# Side-chain swaps in a minibinder against a DUF1364 domain-containing protein

The target is a DUF1364 domain-containing protein: MKHKSKKITQSAKGEECQIRIPGVCNFNEETTVFCHLNGAGMALKNNDNEGAYGCSNCHAAMDGQLKTTFSHDELKLMHLEAVMRTQRILLEKELIVLK

The starting minibinder: QKILRMKIDKDPDGKNYERVEVGEDDKKGRKKMVNMLKKAKKHYSKDTAKLVDKLIKAVESGASLNELNKLAEKLGKLIKYSPYRITAGIAIVQ

Here is the predicted structure of the unmutated complex.
Amino acid sequence: MKHKSKKITQSAKGEECQIRIPGVCNFNEETTVFCHLNGAGMALKNNDNEGAYGCSNCHAAMDGQLKTTFSHDELKLMHLEAVMRTQRILLEKELIVLK
Amino acid sequence: QKILRMKIDKDPDGKNYERVEVGEDDKKGRKKMVNMLKKAKKHYSKDTAKLVDKLIKAVESGASLNELNKLAEKLGKLIKYSPYRITAGIAIVQ
């Protein structure tokens, strides 16, 4: 089942970047967007909660639009870790729930 | 105005951390950064701690924010899988 929520994606505004790529992150909360994970393989699409708060620089780096010294796999791991940190924030904001 | 922002995680999920902002001639910010790095050093291997010491010495010697950020980037690559990450970046503020 796929869940869509505009509240989740809009919750990124003004939040601290959770991706925090060393040397790349600009720490500008005003630029923070919800950076969805790229597809989970084969025709599967991620749920709306499967993303991370990312500043403009970290977002661009994850999309391949800004070069870094990190490999694709290293960036993916940073993105995944940021997703987990963002999940905790979404739970605290009651934008997602556990039952 | 350039500032260097640094965060040092205090637990595995990165929810608790110490943060500092350092301007180019900011002695107070540099002192706080050194203190944060000294506390963080205990979480790392001896080889990684040597790079932390190099960063500390660069801060104390007045190295530019760009130089500090490059050292922090190198450190970040060594510890990227550690629950006690060090993350830094340059921000431009009005």

All structures and verdicts on binding here come from computed predictions of the interface, and no experiment backs them.

## 1. Position 7

Problem: Should the mutant with arginine in place of binder Lys7 be considered a downgrade from the starting design?

Solution: No, it is a predicted upgrade and becomes the incumbent, the design to beat. On the first strand, either side chain forms a salt bridge with target Glu16 and rests against Phe27. Arginine also packs against target Arg20 despite their like charges, as flat guanidinium groups can. That may explain the gain, along with new hydrogen bonds from binder Arg5 and Arg19 to the target's backbone.

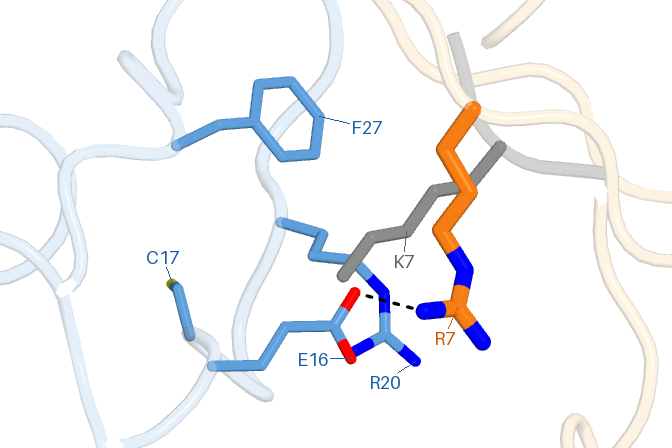
Arginine (orange) in place of Lys7 (gray), with target Glu16, Cys17, Arg20 and Phe27 in blue. Throughout, dashed lines are the polar contacts of just the one model drawn; some don't hold up in repeat predictions, and the text doesn't count them.

## 2. Position 85

Problem: Is lysine in place of binder Arg85 a favorable change for binding?

Solution: It is predicted to be neutral, so the incumbent stays. This loop arginine lies near the like charges of target Arg20 and Arg85. Lysine instead packs against target Arg20 and hydrogen-bonds to its backbone, while binder Ala91 loses contact with target Asn26. The gains and losses may cancel.

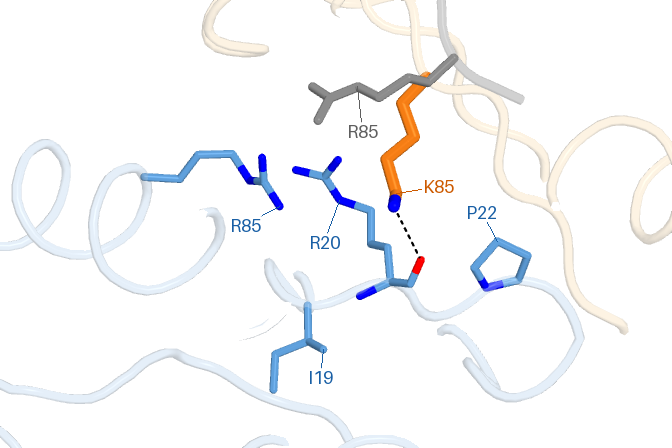
Lysine in place of binder Arg85, with target Ile19, Arg20, Pro22 and Arg85.

## 3. Position 88

Problem: Would arginine in place of Ala88 give us a better binder than we have now?

Solution: No, a worse one by prediction. On the binder's third strand, Ala88 makes a backbone-to-backbone hydrogen bond with target Gly23. Arginine trades this for a bond to the backbone of target Cys25, and binder Arg5 and Arg19 lose hydrogen bonds to the same loop. The long side chain probably disturbs a close fit.

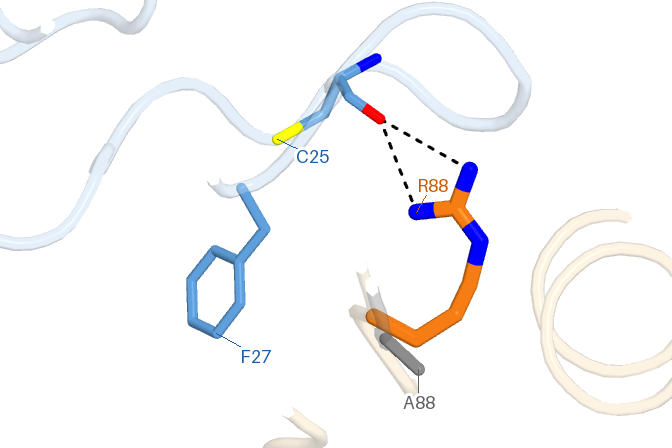
Arginine in place of Ala88, with the old binder laid onto the new pose beside target Cys25 and Phe27.

## 4. Position 89

Problem: Suppose we introduce valine in place of binder Gly89. What happens to binding?

Solution: Predicted binding decreases sharply. This loop glycine only grazes target Gly23, Cys25 and Phe27. The mutant cannot be placed reliably on the target, so we can only infer that a branched side chain lacks room, or that the loop needs backbone angles peculiar to glycine.

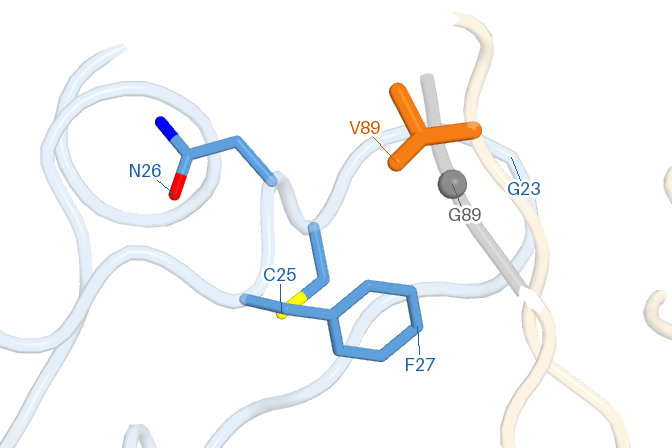
Valine in place of Gly89, with target Gly23, Cys25, Asn26 and Phe27.

## 5. Position 7

Problem: Is aspartate in place of binder Arg7 a downgrade from the incumbent?

Solution: Yes, a large predicted downgrade. Arginine pairs with target Glu16 and lies against Arg20 and Phe27, whereas aspartate yields no trustworthy complex. Although an acid might attract target Arg20, this one is probably too short to keep the packing and may repel Glu16.

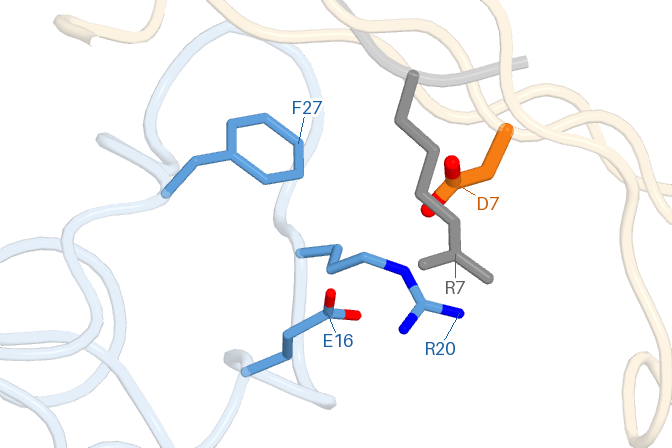
Aspartate in place of Arg7, with target Glu16, Arg20 and Phe27.

## 6. Position 19

Problem: Can you say whether glutamate in place of binder Arg19 is favorable?

Solution: It is computed to be unfavorable. From the second strand, arginine packs against target Phe27, hydrogen-bonds to its backbone and forms a salt bridge with target Glu29. With glutamate, the binding arrangement becomes uncertain. Reversing the charge plausibly turns attraction into repulsion.

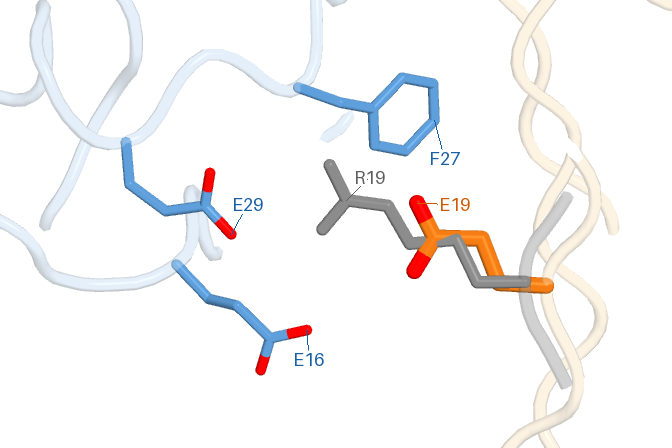
Glutamate in place of Arg19, with target Glu16, Phe27 and Glu29.

## 7. Position 80

Problem: Would ordering the mutant with leucine in place of Lys80 get us a better binder?

Solution: Yes, a far better one in prediction, and it becomes the incumbent. The binder's loop lysine packs against target Glu74 and forms a salt bridge with it. Leucine gives up the charge but touches both Glu74 and Met78 on that target helix, which suggests a patch suited to a nonpolar partner. Salt bridges also appear nearby, from binder Lys77 to target Glu74 and from binder Arg85 to target Glu81.

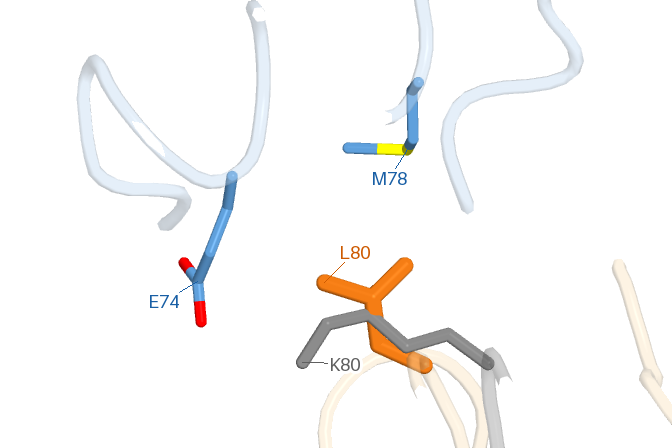
Leucine in place of Lys80, with target Glu74 and Met78.

## 8. Positions 5 and 72

Problem: We give the binder proline in place of Arg5 and phenylalanine in place of Ala72. What happens to binding?

Solution: Modelled binding increases, and both swaps enter the incumbent. On the first strand, proline keeps arginine's packing against target Phe27 but drops its hydrogen bonds. On the third helix, phenylalanine brushes target Pro22, where alanine has no steady contact. Binder Glu73 gains contacts with target Thr69 and binder Asp13 pairs with target Arg88, though links to target Glu16 are lost. Neither swap can be credited alone.

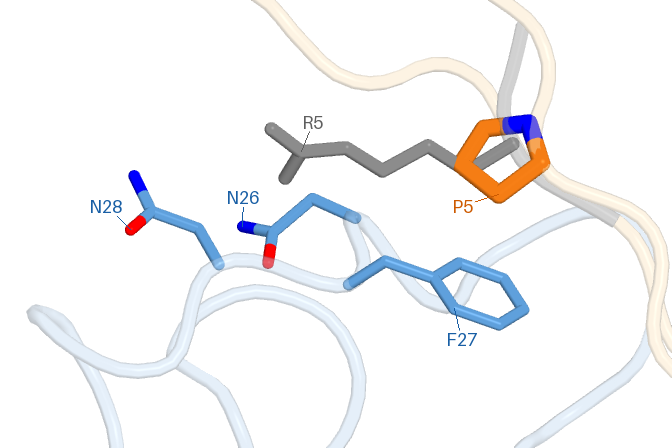
Proline in place of Arg5, with target Asn26, Phe27 and Asn28.

## 9. Position 86

Problem: Should we count phenylalanine in place of binder Ile86 as a downgrade?

Solution: Yes, a predicted downgrade. Either residue on the third strand only skims target Pro22, and binder Arg7 even regains its salt bridge with target Glu16. The contacts do not explain the loss; perhaps beta-branched isoleucine supports the strand better.

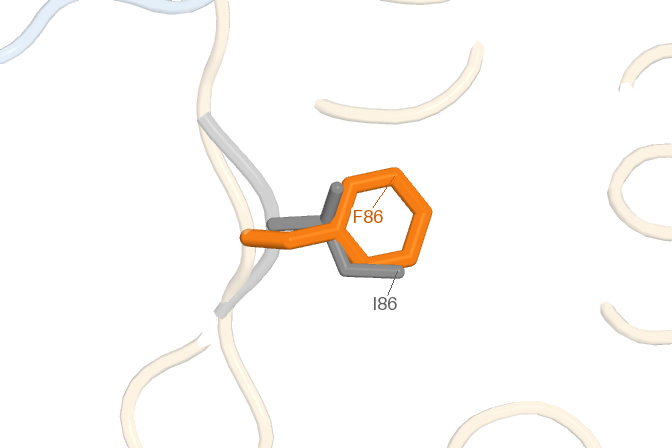
Phenylalanine in place of Ile86, with no target residue close enough to draw.

## 10. Position 69

Problem: Is tyrosine in place of binder Asn69 a favorable change?

Solution: No, it is predicted to be highly unfavorable. Asparagine, on the third helix, sits against target Gly23 and hydrogen-bonds to its backbone. Tyrosine keeps the touch but loses the bond, and binder Lys77 stops packing against target Thr69. A small amide seems to suit this exposed backbone better than a bulky ring.

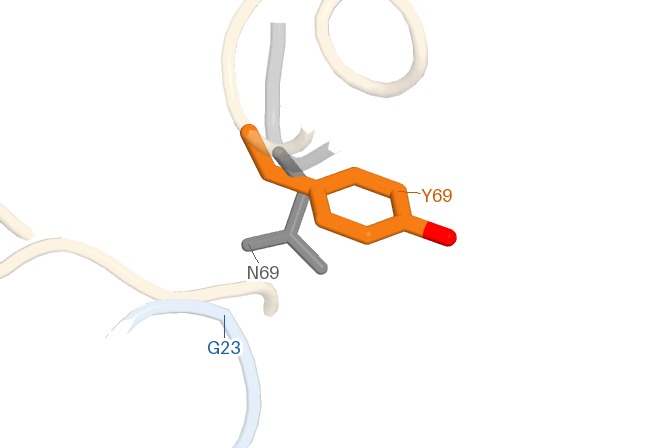
Tyrosine in place of Asn69, with target Gly23.

## 11. Positions 77 and 86

Problem: Would tyrosine in place of Lys77, with tryptophan in place of Ile86, give us a better binder?

Solution: No, the expected binding is far worse. From the binder's third helix, Lys77 engages target Thr69, Phe70 and Glu74, while binder Ile86 hardly reaches the target. The mutant has no dependable docked structure. Tyrosine cannot replace the salt bridge to target Glu74, and tryptophan may crowd the strand, but we cannot divide the blame.

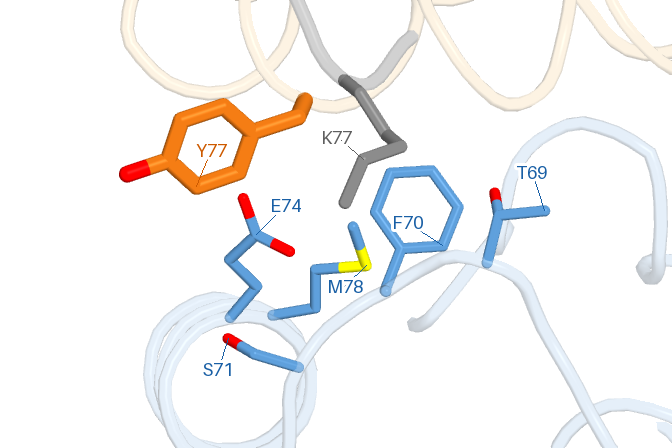
Tyrosine in place of Lys77, with target Thr69, Phe70, Ser71, Glu74 and Met78.

## 12. Position 87

Problem: If we put serine in place of binder Thr87, what happens to binding?

Solution: Predicted binding stays about where it is, and the incumbent keeps threonine. This third-strand residue packs against target Arg20, while serine, a methyl group smaller, only grazes Arg20 and Phe27. Binder Asp13 also loses its salt bridge with target Arg88. Apparently neither contact is essential.

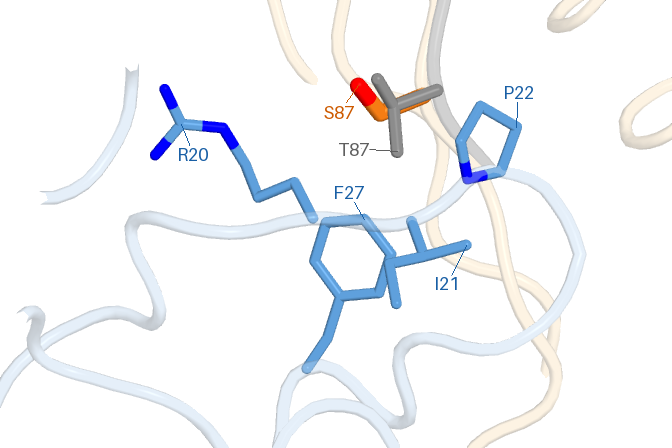
Serine in place of Thr87, with target Arg20, Ile21, Pro22 and Phe27.

## 13. Position 85

Problem: Is the mutant with glutamate in place of binder Arg85 a step down from the incumbent?

Solution: Yes, a long step down in predicted binding. The binder's arginine now pairs with target Glu81, and glutamate switches to target Arg20. Meanwhile, binder Glu73 loses contact with target Pro22 and the backbone of Thr69. Since lysine is tolerated in an earlier design, positive charge near target Glu81 seems to matter more than simply having a salt bridge.

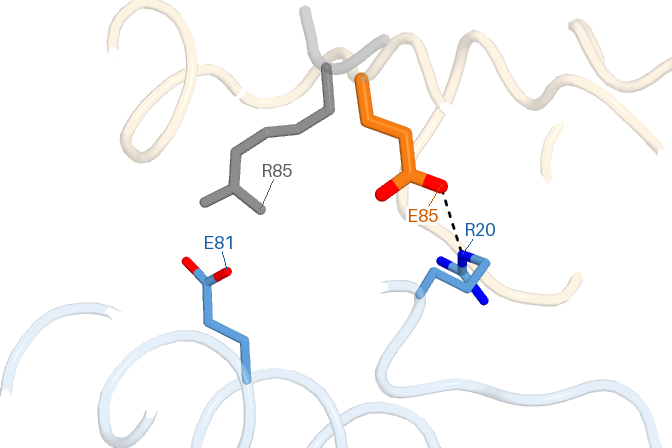
Glutamate in place of binder Arg85, with target Arg20 and Glu81.

## 14. Positions 7 and 77

Problem: Is it favorable to give the binder tyrosine in place of Arg7 and proline in place of Lys77?

Solution: No, the pair is computed to be very unfavorable. Tyrosine retains packing against target Arg20, adds Phe27 and hydrogen-bonds to Glu16. Proline still touches target Phe70 but loses lysine's hold on Thr69 and Glu74, and binder Glu73 loses its hydrogen bonds to target Thr69. Proline, which tends to break helices, is the likelier culprit, though neither swap is tested alone.

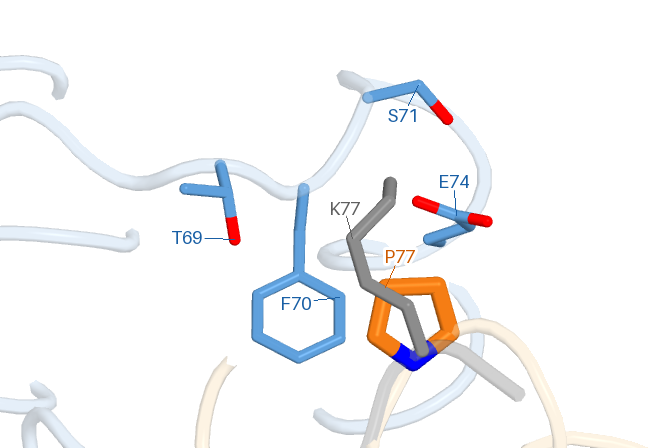
Proline in place of Lys77, with target Thr69, Phe70, Ser71 and Glu74.

## 15. Position 88

Problem: Would leucine in place of Ala88 make a better binder than the incumbent?

Solution: No, a much worse one as modelled. The backbone hydrogen bond with target Gly23 survives, but binder Asn69 loses its contacts with that glycine, and binder Glu73 leaves target Pro22. As with arginine here, extra bulk probably keeps the binder from seating closely on the target loop.

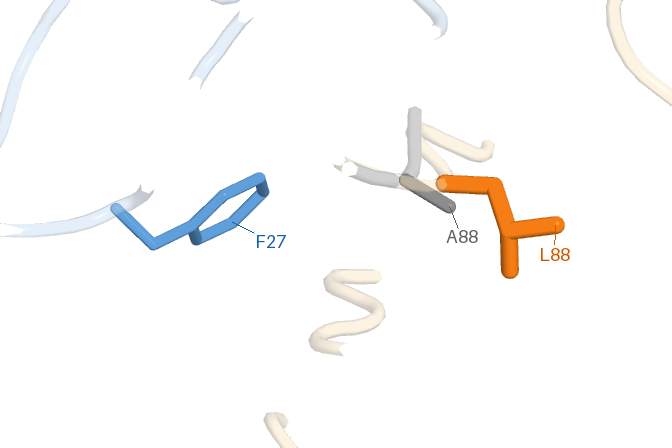
Leucine in place of Ala88, with target Phe27.

## 16. Positions 19 and 86

Problem: Suppose the binder takes aspartate in place of Arg19 and phenylalanine in place of Ile86. What happens to binding?

Solution: Predicted binding falls steeply. Arginine rests against target Phe27, whereas aspartate makes no lasting contact; position 86 still just skims target Pro22. Phenylalanine alone is already harmful, as is glutamate at position 19, so both swaps may contribute.

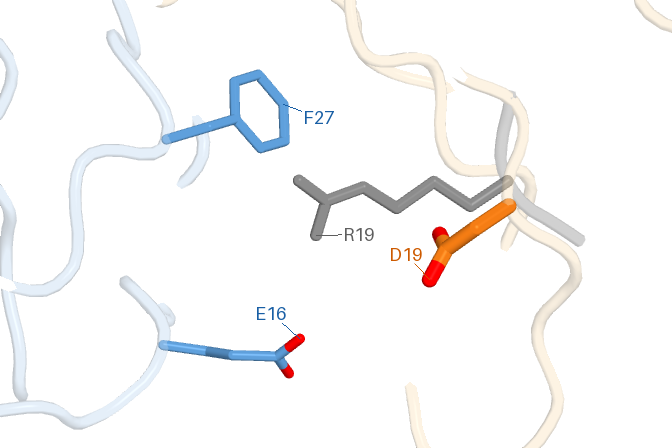
Aspartate in place of Arg19, with target Glu16 and Phe27.

## 17. Positions 73 and 77

Problem: Should a binder with glutamine in place of Glu73 and arginine in place of Lys77 be considered a downgrade?

Solution: Yes, a predicted downgrade. Arginine preserves lysine's contacts and adds a hydrogen bond to target Thr69. Glutamine, a helical turn away, also bonds to target Thr69 but loses glutamate's bond to its backbone, and packs against target Gly23 instead of Pro22, Thr69 and Phe70. The losses point toward position 73, although a paired swap cannot prove it.

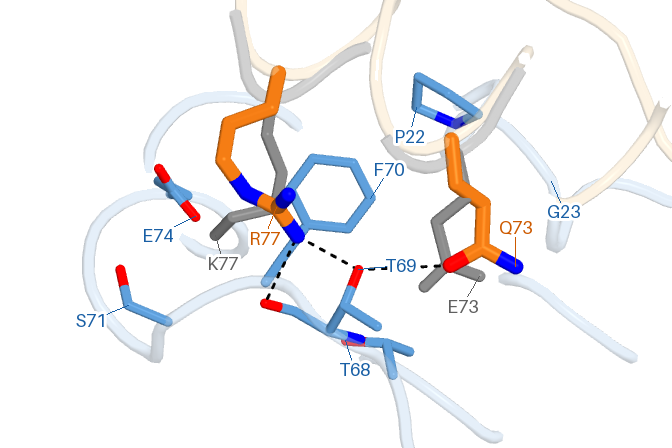
Glutamine in place of Glu73 and arginine in place of Lys77, with target Pro22, Gly23, Thr69, Phe70 and Glu74.

## 18. Position 17

Problem: Can you say whether lysine in place of binder Tyr17 favors binding?

Solution: It is predicted to neither help nor harm, so the incumbent stands. On the second strand, tyrosine scarcely meets target Glu16, whereas lysine forms a salt bridge with it, and binder Arg7 regains its own. The cost of stripping water from these charges may offset their attraction.

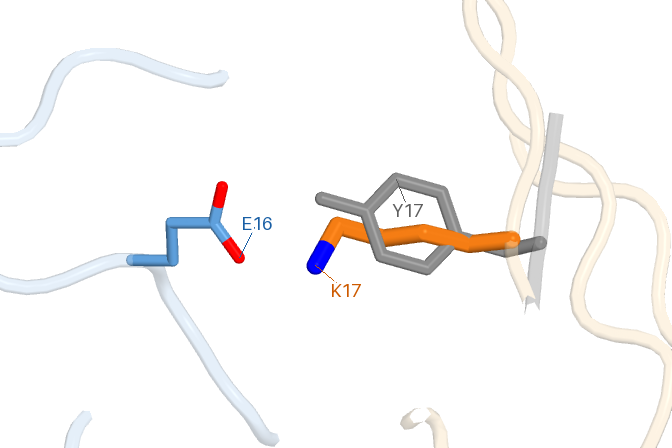
Lysine in place of Tyr17, with target Glu16.

## What this target wants

The best design carries Pro5, Arg7, Phe72 and Leu80, and its confidently predicted interface ranks far above the starting one.

Its sequence: QKILPMRIDKDPDGKNYERVEVGEDDKKGRKKMVNMLKKAKKHYSKDTAKLVDKLIKAVESGASLNELNKLFEKLGKLILYSPYRITAGIAIVQ

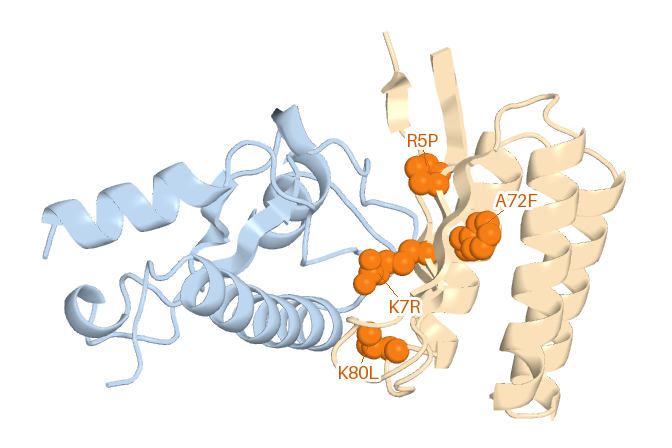
The whole final complex, with the target pale blue, the binder pale orange and the side chains that differ from the start as orange spheres.

Against the target's helix, the predictions favor nonpolar leucine at binder position 80, which finally lies against target Glu74, Leu77 and Met78. Positive side chains flank it: binder Lys77 meets target Glu74, and binder Arg85 meets target Glu81.

Along the target loop from Arg20 to Phe27, they favor a close backbone fit, with small Ala88 and Gly89 on the binder. Polar binder residues Asn69 and Glu73 supply hydrogen bonds to target Gly23 and Thr69, respectively. Arginine is favored at binder positions 7 and 19, where it packs against target Arg20 and Phe27. Binder Pro5 and Phe72 are supported only as a pair, while lysine at 17 or 85 and serine at 87 make little difference.

In the binder, the predictions disfavor acids at 7, 19 and 85, added bulk at 88 and 89, and aromatic rings at 69 and 86. Every mutant that replaces Lys77 also fares worse, though always alongside another swap.